Substitutions in a nanobody against a Streptococcus LytTR family transcriptional regulator

Target sequence: MKVSLEKVAHGETEVIIRYTEMTDSLRSLINLVAGQAEKILGRNEEGQRFILISEILYFESVDGRVYAYTASDVLQVAQTLKELTKIYPDSFFRCSKSMLLNILRIAHFKSQAYGRIEARLDNGEKIIISRKYAGALRQLLAEGVQDENEMAENF

Starting nanobody, numbered sequentially like the target: DVQLVESGGGLVQPGGSLRLSCAASGRSISTYRMGWFRQAPGKAREFVVAISWKGSTKDAVSLEGRFTISRDNAKNTVYLQINSLRPEDTAVYYCASTRFAYLRLLSNPDLYDYWGQGTLVTVSS

Backbone model:
Amino acid sequence: MKVSLEKVAHGETEVIIRYTEMTDSLRSLINLVAGQAEKILGRNEEGQRFILISEILYFESVDGRVYAYTASDVLQVAQTLKELTKIYPDSFFRCSKSMLLNILRIAHFKSQAYGRIEARLDNGEKIIISRKYAGALRQLLAEGVQDENEMAENF
Amino acid sequence: DVQLVESGGGLVQPGGSLRLSCAASGRSISTYRMGWFRQAPGKAREFVVAISWKGSTKDAVSLEGRFTISRDNAKNTVYLQINSLRPEDTAVYYCASTRFAYLRLLSNPDLYDYWGQGTLVTVSS
Repeated sequence: MKVSLEKVAHGETEVIIRYTEMTDSLRSLINLVAGQAEKILGRNEEGQRFILISEILYFESVDGRVYAYTASDVLQVAQTLKELTKIYPDSFFRCSKSMLLNILRIAHFKSQAYGRIEARLDNGEKIIISRKYAGALRQLLAEGVQDENEMAENF
Repeated sequence: DVQLVESGGGLVQPGGSLRLSCAASGRSISTYRMGWFRQAPGKAREFVVAISWKGSTKDAVSLEGRFTISRDNAKNTVYLQINSLRPEDTAVYYCASTRFAYLRLLSNPDLYDYWGQGTLVTVSS
């Protein structure tokens, strides 16, 4: 894969994908990148605003309510964690029963005792991924890219 | 796998309307995004319209809103309503399905997994 950068004077950041064949790995990359450009409506004490998915470190379910955590703000969202995984596939990893972690906001992974994984976010926060969920992450990382056709058969 | 069969094509006069159907089998389409494409003789396959599994839609701007997609998940069927038909709408119309999540990119035919064999629409000149 060839990667190039071009600085422009103004405008939104662009991602341009040139390809000869639409592979399953390329579809996963497109899905991940396209998800980061999405927005979600959130609510805090000041009212409602749209949040870029790329600004969200993780979602957490607390007492039946779901909150989006950014570097500077915490906003309630209307969706459940289950709904969020369907709306933004490949953008978030379920790291516990109550938390979805933005894959692109993870700086490092570190293996832990008892089959757990420590994920360090780019804001410095550390999240422990329990054994129940760590297996799926290890499999994803070891394989590189999952076959989307195999996953489609489970819908 | 999903199998898709289009129907409802035929000969129509300019200014007329036509409704195409796309019957799916093999799997429920309730978790798929669906699209319509068309191919005129000697031309590349062209995006017409797509619908998300929740009912949001995207259409080709050049078609000026004359094409409306709808879905009936209970009948496992997708529809294309074509209004104000013009001779340049003459083409084979294809139904397609995909698991790809983001509707705004579904004008790209390479993102679709399953395709029907097409139904011919002819608009008399």

Nothing here was tested at the bench: all structures and changes in binding come from a model.

Round 1. Arg27Pro in the nanobody's CDR1 and Asp110Arg in CDR3 were predicted to bind far worse, and the start remained the working design. Binder Arg27 had made no lasting contact, but Asp110 had hydrogen-bonded to target Tyr19, rested against Tyr19 and Met22, and bonded through its backbone to the target's own Arg27. The variant could not be placed reliably. A long, positive side chain may fit poorly in place of a short acid, though the proline could also have distorted CDR1.

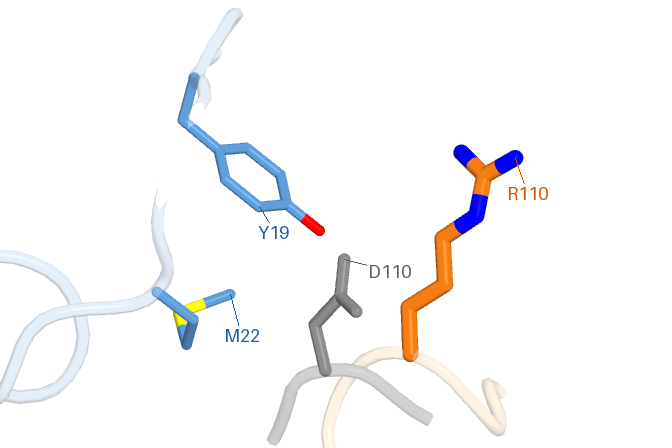
Asp110Arg beside target Tyr19 and Met22, with the old side chain in gray, the new one in orange and target residues in blue. Only one of the repeated predictions is pictured each time, with dashes for its possible hydrogen bonds; the text counts only contacts that most of the models share.

Round 2. With Tyr102Ser and Arg104Tyr, both in CDR3, predicted affinity was lower, and the pair was dropped. Tyr102 had lain across target Asn31, Ala34, Gly35, Glu38 and Tyr88, while Arg104 had touched Ala34, hydrogen-bonded to its backbone and formed a salt bridge with Glu38. No dependable pose emerged. Serine probably cannot cover the surface that an aromatic ring does, but the two effects were not separated.

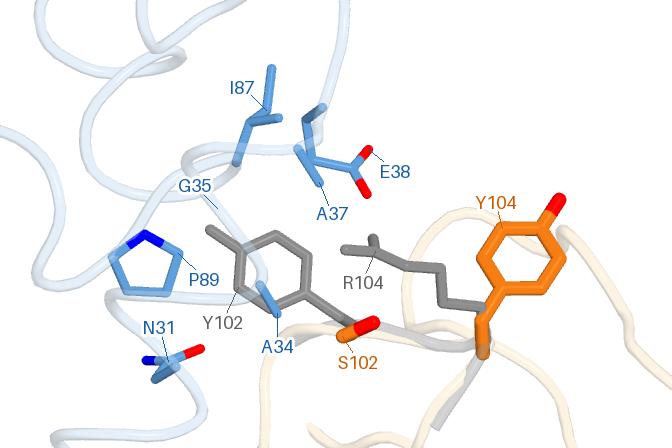
Tyr102Ser and Arg104Tyr laid onto the earlier design's pose, near target Asn31, Ala34, Gly35 and Glu38.

Round 3. Arg27Lys in CDR1 with Leu105Ala in CDR3 ranked far worse and was set aside. Binder Arg27 had no persistent partner, and Leu105 had only grazed target Ile30 and Ala34. Such sparse contacts did not explain so large a drop, and the variant's placement was uncertain.

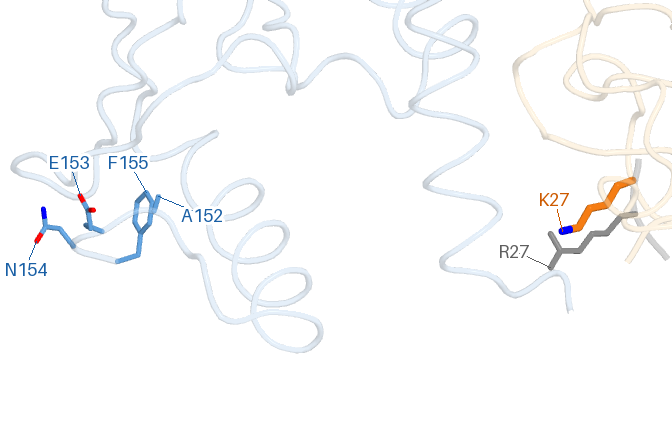
Binder Arg27Lys with target Ala152, Glu153, Asn154 and Phe155.

Round 4. Leu105Lys alone was strongly disfavored by the calculation, leaving the working design unchanged. The model found no convincing way to dock it. Although leucine had only brushed target Ile30 and Ala34, both are nonpolar and would offer a charged group little compensation for lost water. Leucine may also have supported the shape of CDR3, which would fit the alanine result too.

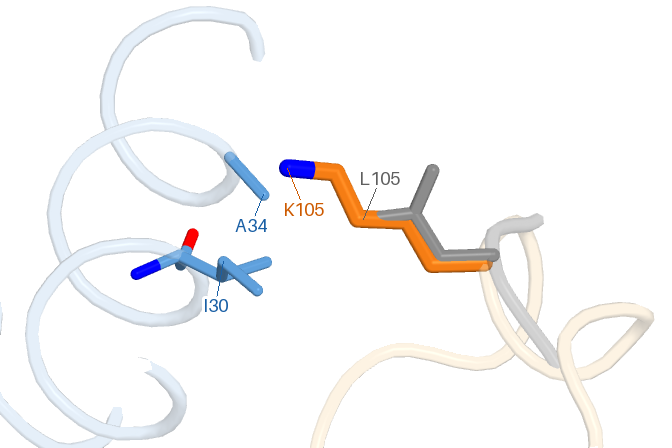
Leu105Lys laid onto the earlier design's pose, beside target Ile30 and Ala34.

Round 5. The CDR3 pair Phe100Gln and Asp110Tyr was expected to hurt badly and was not kept. Phe100 had leaned on target Ile30 and Asn31, and Asp110 had engaged Tyr19, Met22 and Arg27. The new complex was too uncertain to interpret. Either a polar group at 100 or a bulky ring at 110 could have been responsible.

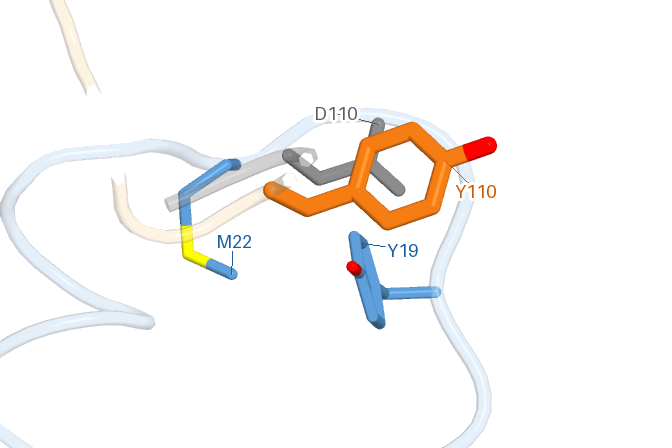
Asp110Tyr next to target Tyr19 and Met22.

Round 6. Asn108Asp, in CDR3, was predicted to bind far worse, so asparagine stayed. Its hydrogen bond to target Tyr19 gave way to a complex with no trustworthy pose. Aspartate is almost the same shape, but its side chain cannot donate a hydrogen bond, and it adds a negative charge near binder Asp110. Either difference might have unsettled this site.

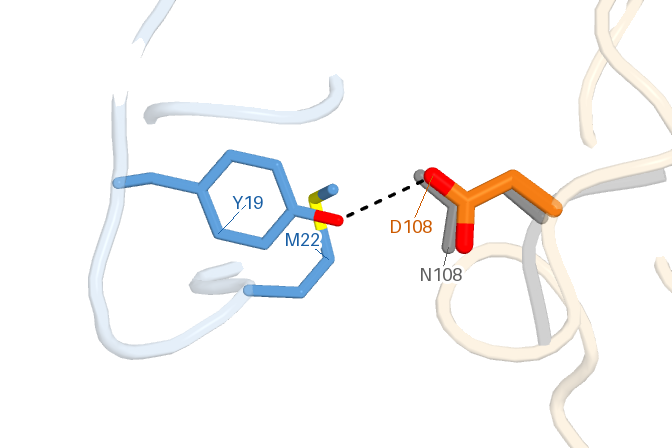
Asn108Asp next to target Tyr19 and Met22.

Round 7. Arg99Gln and Tyr102Arg in CDR3 gave much lower predicted affinity and were discarded. Arg99 had held no stable contact, whereas Tyr102 had covered the patch around target Ala34, Gly35 and Tyr88. The binding mode became unclear. Flexible, charged arginine may be a poor replacement for a flat ring there, although a role for Arg99 could not be excluded.

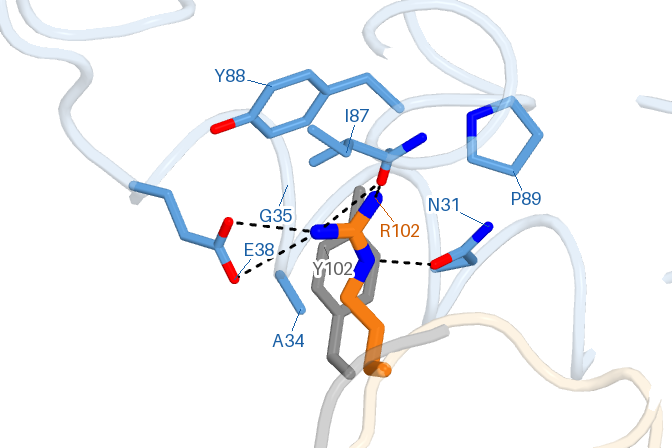
Tyr102Arg among target residues including Asn31, Ala34, Gly35, Glu38 and Tyr88.

Round 8. Asp113Val, in CDR3, ranked better and became the working design. Aspartate had formed a salt bridge with target Arg27, and valine packed against that residue instead. Elsewhere, binder Arg33 gained a hydrogen bond to the backbone of target Lys86, the backbone of binder Ala101 bonded to target Asn31, and binder Arg104 stopped packing against Ala34. Exposed salt bridges often contribute little, so nonpolar contact and a small shift in fit may have been worth more.

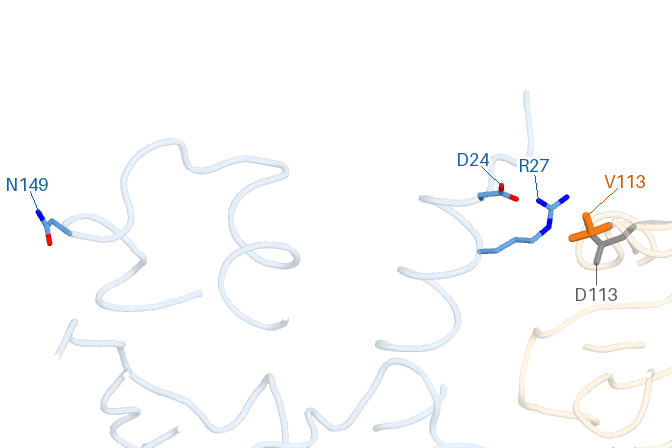
Asp113Val with target Asp24, Arg27 and Asn149.

Round 9. The calculation heavily disfavored Phe100Arg with Tyr102Thr, and neither was retained. The two CDR3 rings had covered target Ile30, Asn31 and the neighboring patch out to Tyr88. Without them the nanobody found no reliable position, plausibly because a charged chain and a small polar one could not replace that packing.

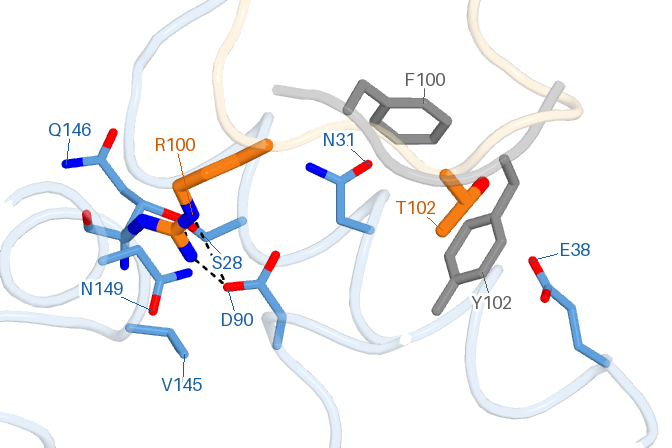
Tyr102Thr and Phe100Arg with target residues including Ser28, Asn31, Glu38 and Asp90.

Round 10. Thr31Ser in CDR1 and Phe100Val in CDR3 were predicted to bind better, and both entered the working design. Thr31 had by then been touching target Lys86, a contact serine did not maintain. Phenylalanine had sat on target Ile30 and Asn31, whereas valine settled against Arg27. Binder Arg99 gained a backbone hydrogen bond to target Asn31 and a salt bridge with Asp90. The smaller side chains may have let the loop seat differently, but neither could be credited alone.

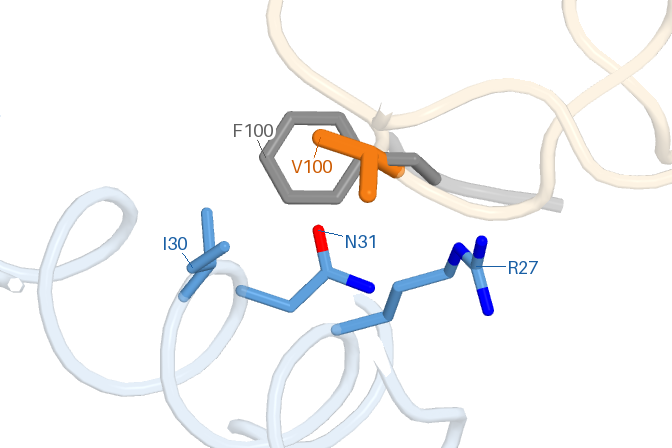
Phe100Val with target Arg27, Ile30 and Asn31.

Round 11. Trp53Leu in CDR2 together with Arg104Tyr in CDR3 was expected to help, and the pair was carried forward. Tryptophan had spanned target Glu83, Lys86 and Ile87, while leucine touched only Lys86. Tyr104 gave up arginine's bonds to the Ala34 backbone and Glu38, merely skimming both residues. These reduced contacts did not explain the gain. Tyrosine was evidently tolerated at 104 here, which cast suspicion on Tyr102Ser in round 2.

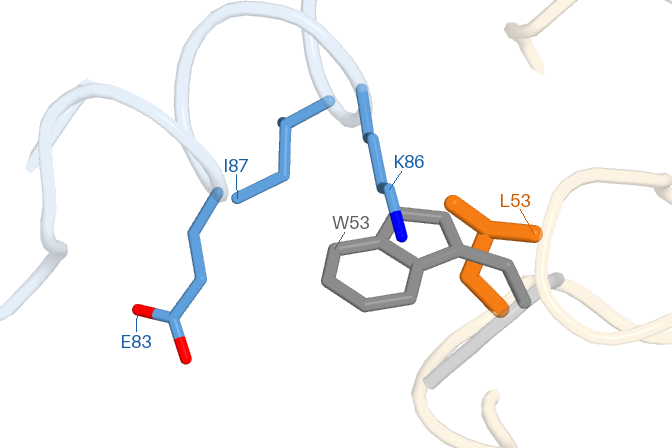
Trp53Leu with target Glu83, Lys86 and Ile87.

Round 12. Tyr104Arg and Leu105Phe, in CDR3, left predicted affinity about the same and were not adopted. Arginine restored the salt bridge with target Glu38, and phenylalanine turned a glancing contact with Ile30 and Ala34 into fuller packing. The added contacts brought no net benefit, but position 105 appeared to accept another large hydrophobic residue.

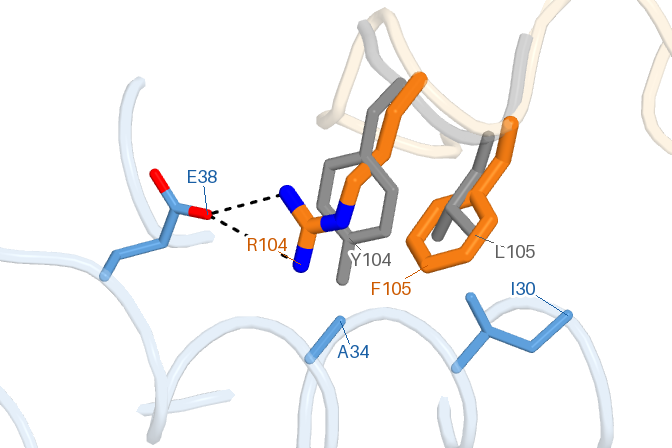
Leu105Phe and Tyr104Arg with target Ile30, Ala34 and Glu38.

Round 13. Pro109Glu, in CDR3, ranked about level with the working design, which stayed as it was. Neither residue made sustained contact with the target. This position probably faced solvent, where a charge is easily accommodated.

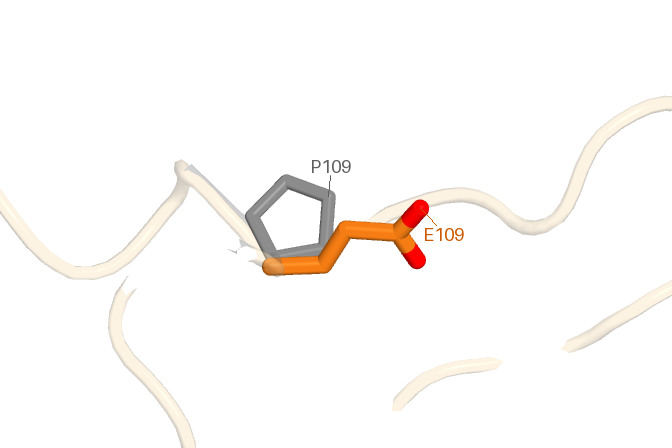
Pro109Glu, with no target residue close enough to be drawn.

Round 14. Arg33Tyr in CDR1 and Lys54Val in CDR2 were predicted to bind worse and were rejected. Arg33 had hydrogen-bonded to the backbone of target Lys86, and Lys54 had formed a salt bridge with Glu83. Neither replacement kept a contact, suggesting that at least one of these long, basic side chains helped hold this part of the target.

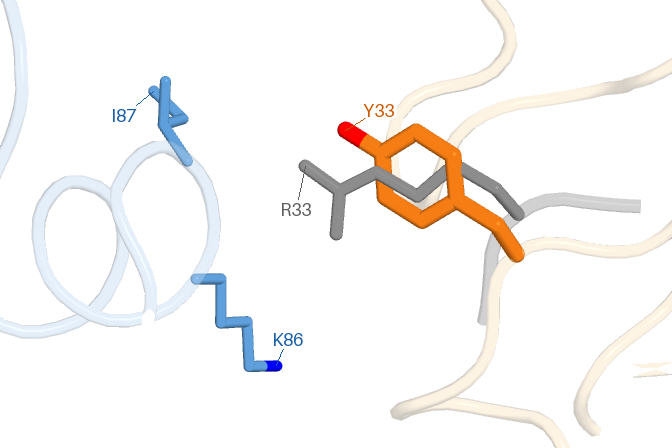
Arg33Tyr with target Lys86 and Ile87.

Round 15. Val100Ser, in CDR3, ranked far worse, and valine was kept. Serine left target Arg27, touched Pro89 and made a backbone hydrogen bond to Asn31. Binder Ser31 also bonded to target Lys86, and Tyr102 reached Pro89. However, binder Arg99 lost its hydrogen bond to the backbone of target Asp24, and both Arg99 and Ala101 lost their backbone bonds to Asn31. Valine's nonpolar bulk seemed to keep the loop aligned, and the new contacts did not make up for its removal.

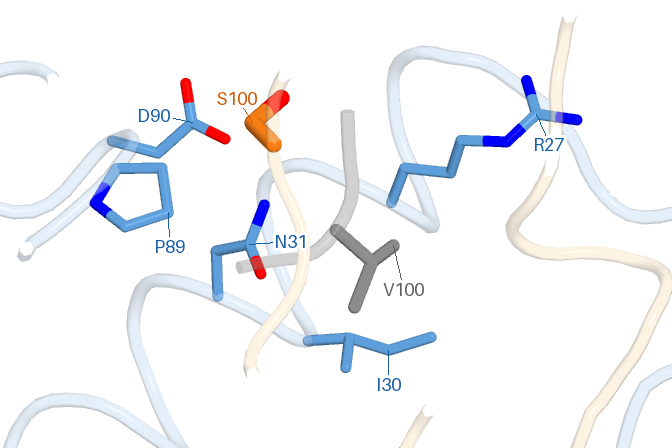
Val100Ser with target Arg27, Ile30, Asn31, Pro89 and Asp90.

The best design overall came from round 11 and carried Thr31Ser, Trp53Leu, Phe100Val, Arg104Tyr and Asp113Val. It was predicted to bind far better than the start, with moderate confidence in the modelled interface.

Final sequence: DVQLVESGGGLVQPGGSLRLSCAASGRSISSYRMGWFRQAPGKAREFVVAISLKGSTKDAVSLEGRFTISRDNAKNTVYLQINSLRPEDTAVYYCASTRVAYLYLLSNPDLYVYWGQGTLVTVSS

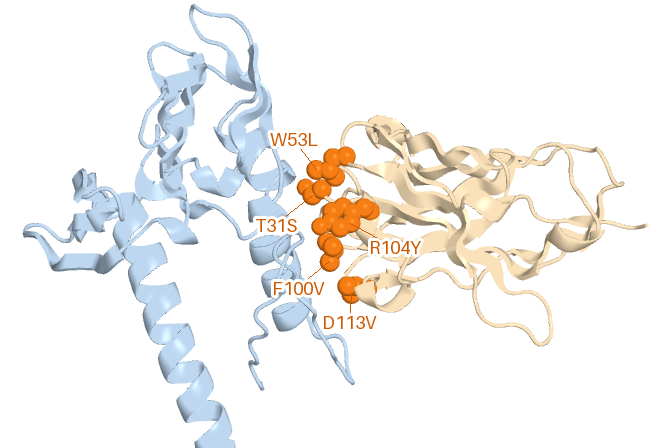
The final complex, with the target in pale blue, the binder in pale orange and side chains that differ from the start as orange spheres.

The predictions favored a binder that gripped the target mainly through CDR3. This meant compact hydrophobic residues at 100 and 113 against target Arg27, Arg99 reaching Asp24, Ser28 and Asp90, and the backbones of 99 and 101 bonding to Asn31. Tyr102 covered the Ala34 and Gly35 patch, while Asn108, Asp110 and Leu111 engaged the Tyr19 and Met22 site. Outside CDR3, basic residues at 33 and 54 met the backbone of target Lys86 and the side chain of Glu83, and leucine sufficed at 53. Positions 104 and 109 appeared tolerant, and 105 accepted leucine or phenylalanine. The clearest things to avoid were serine at 100, lysine at 105 and aspartate at 108. Replacing Tyr102 or Asp110 was also consistently disfavored, though only ever tried alongside another substitution.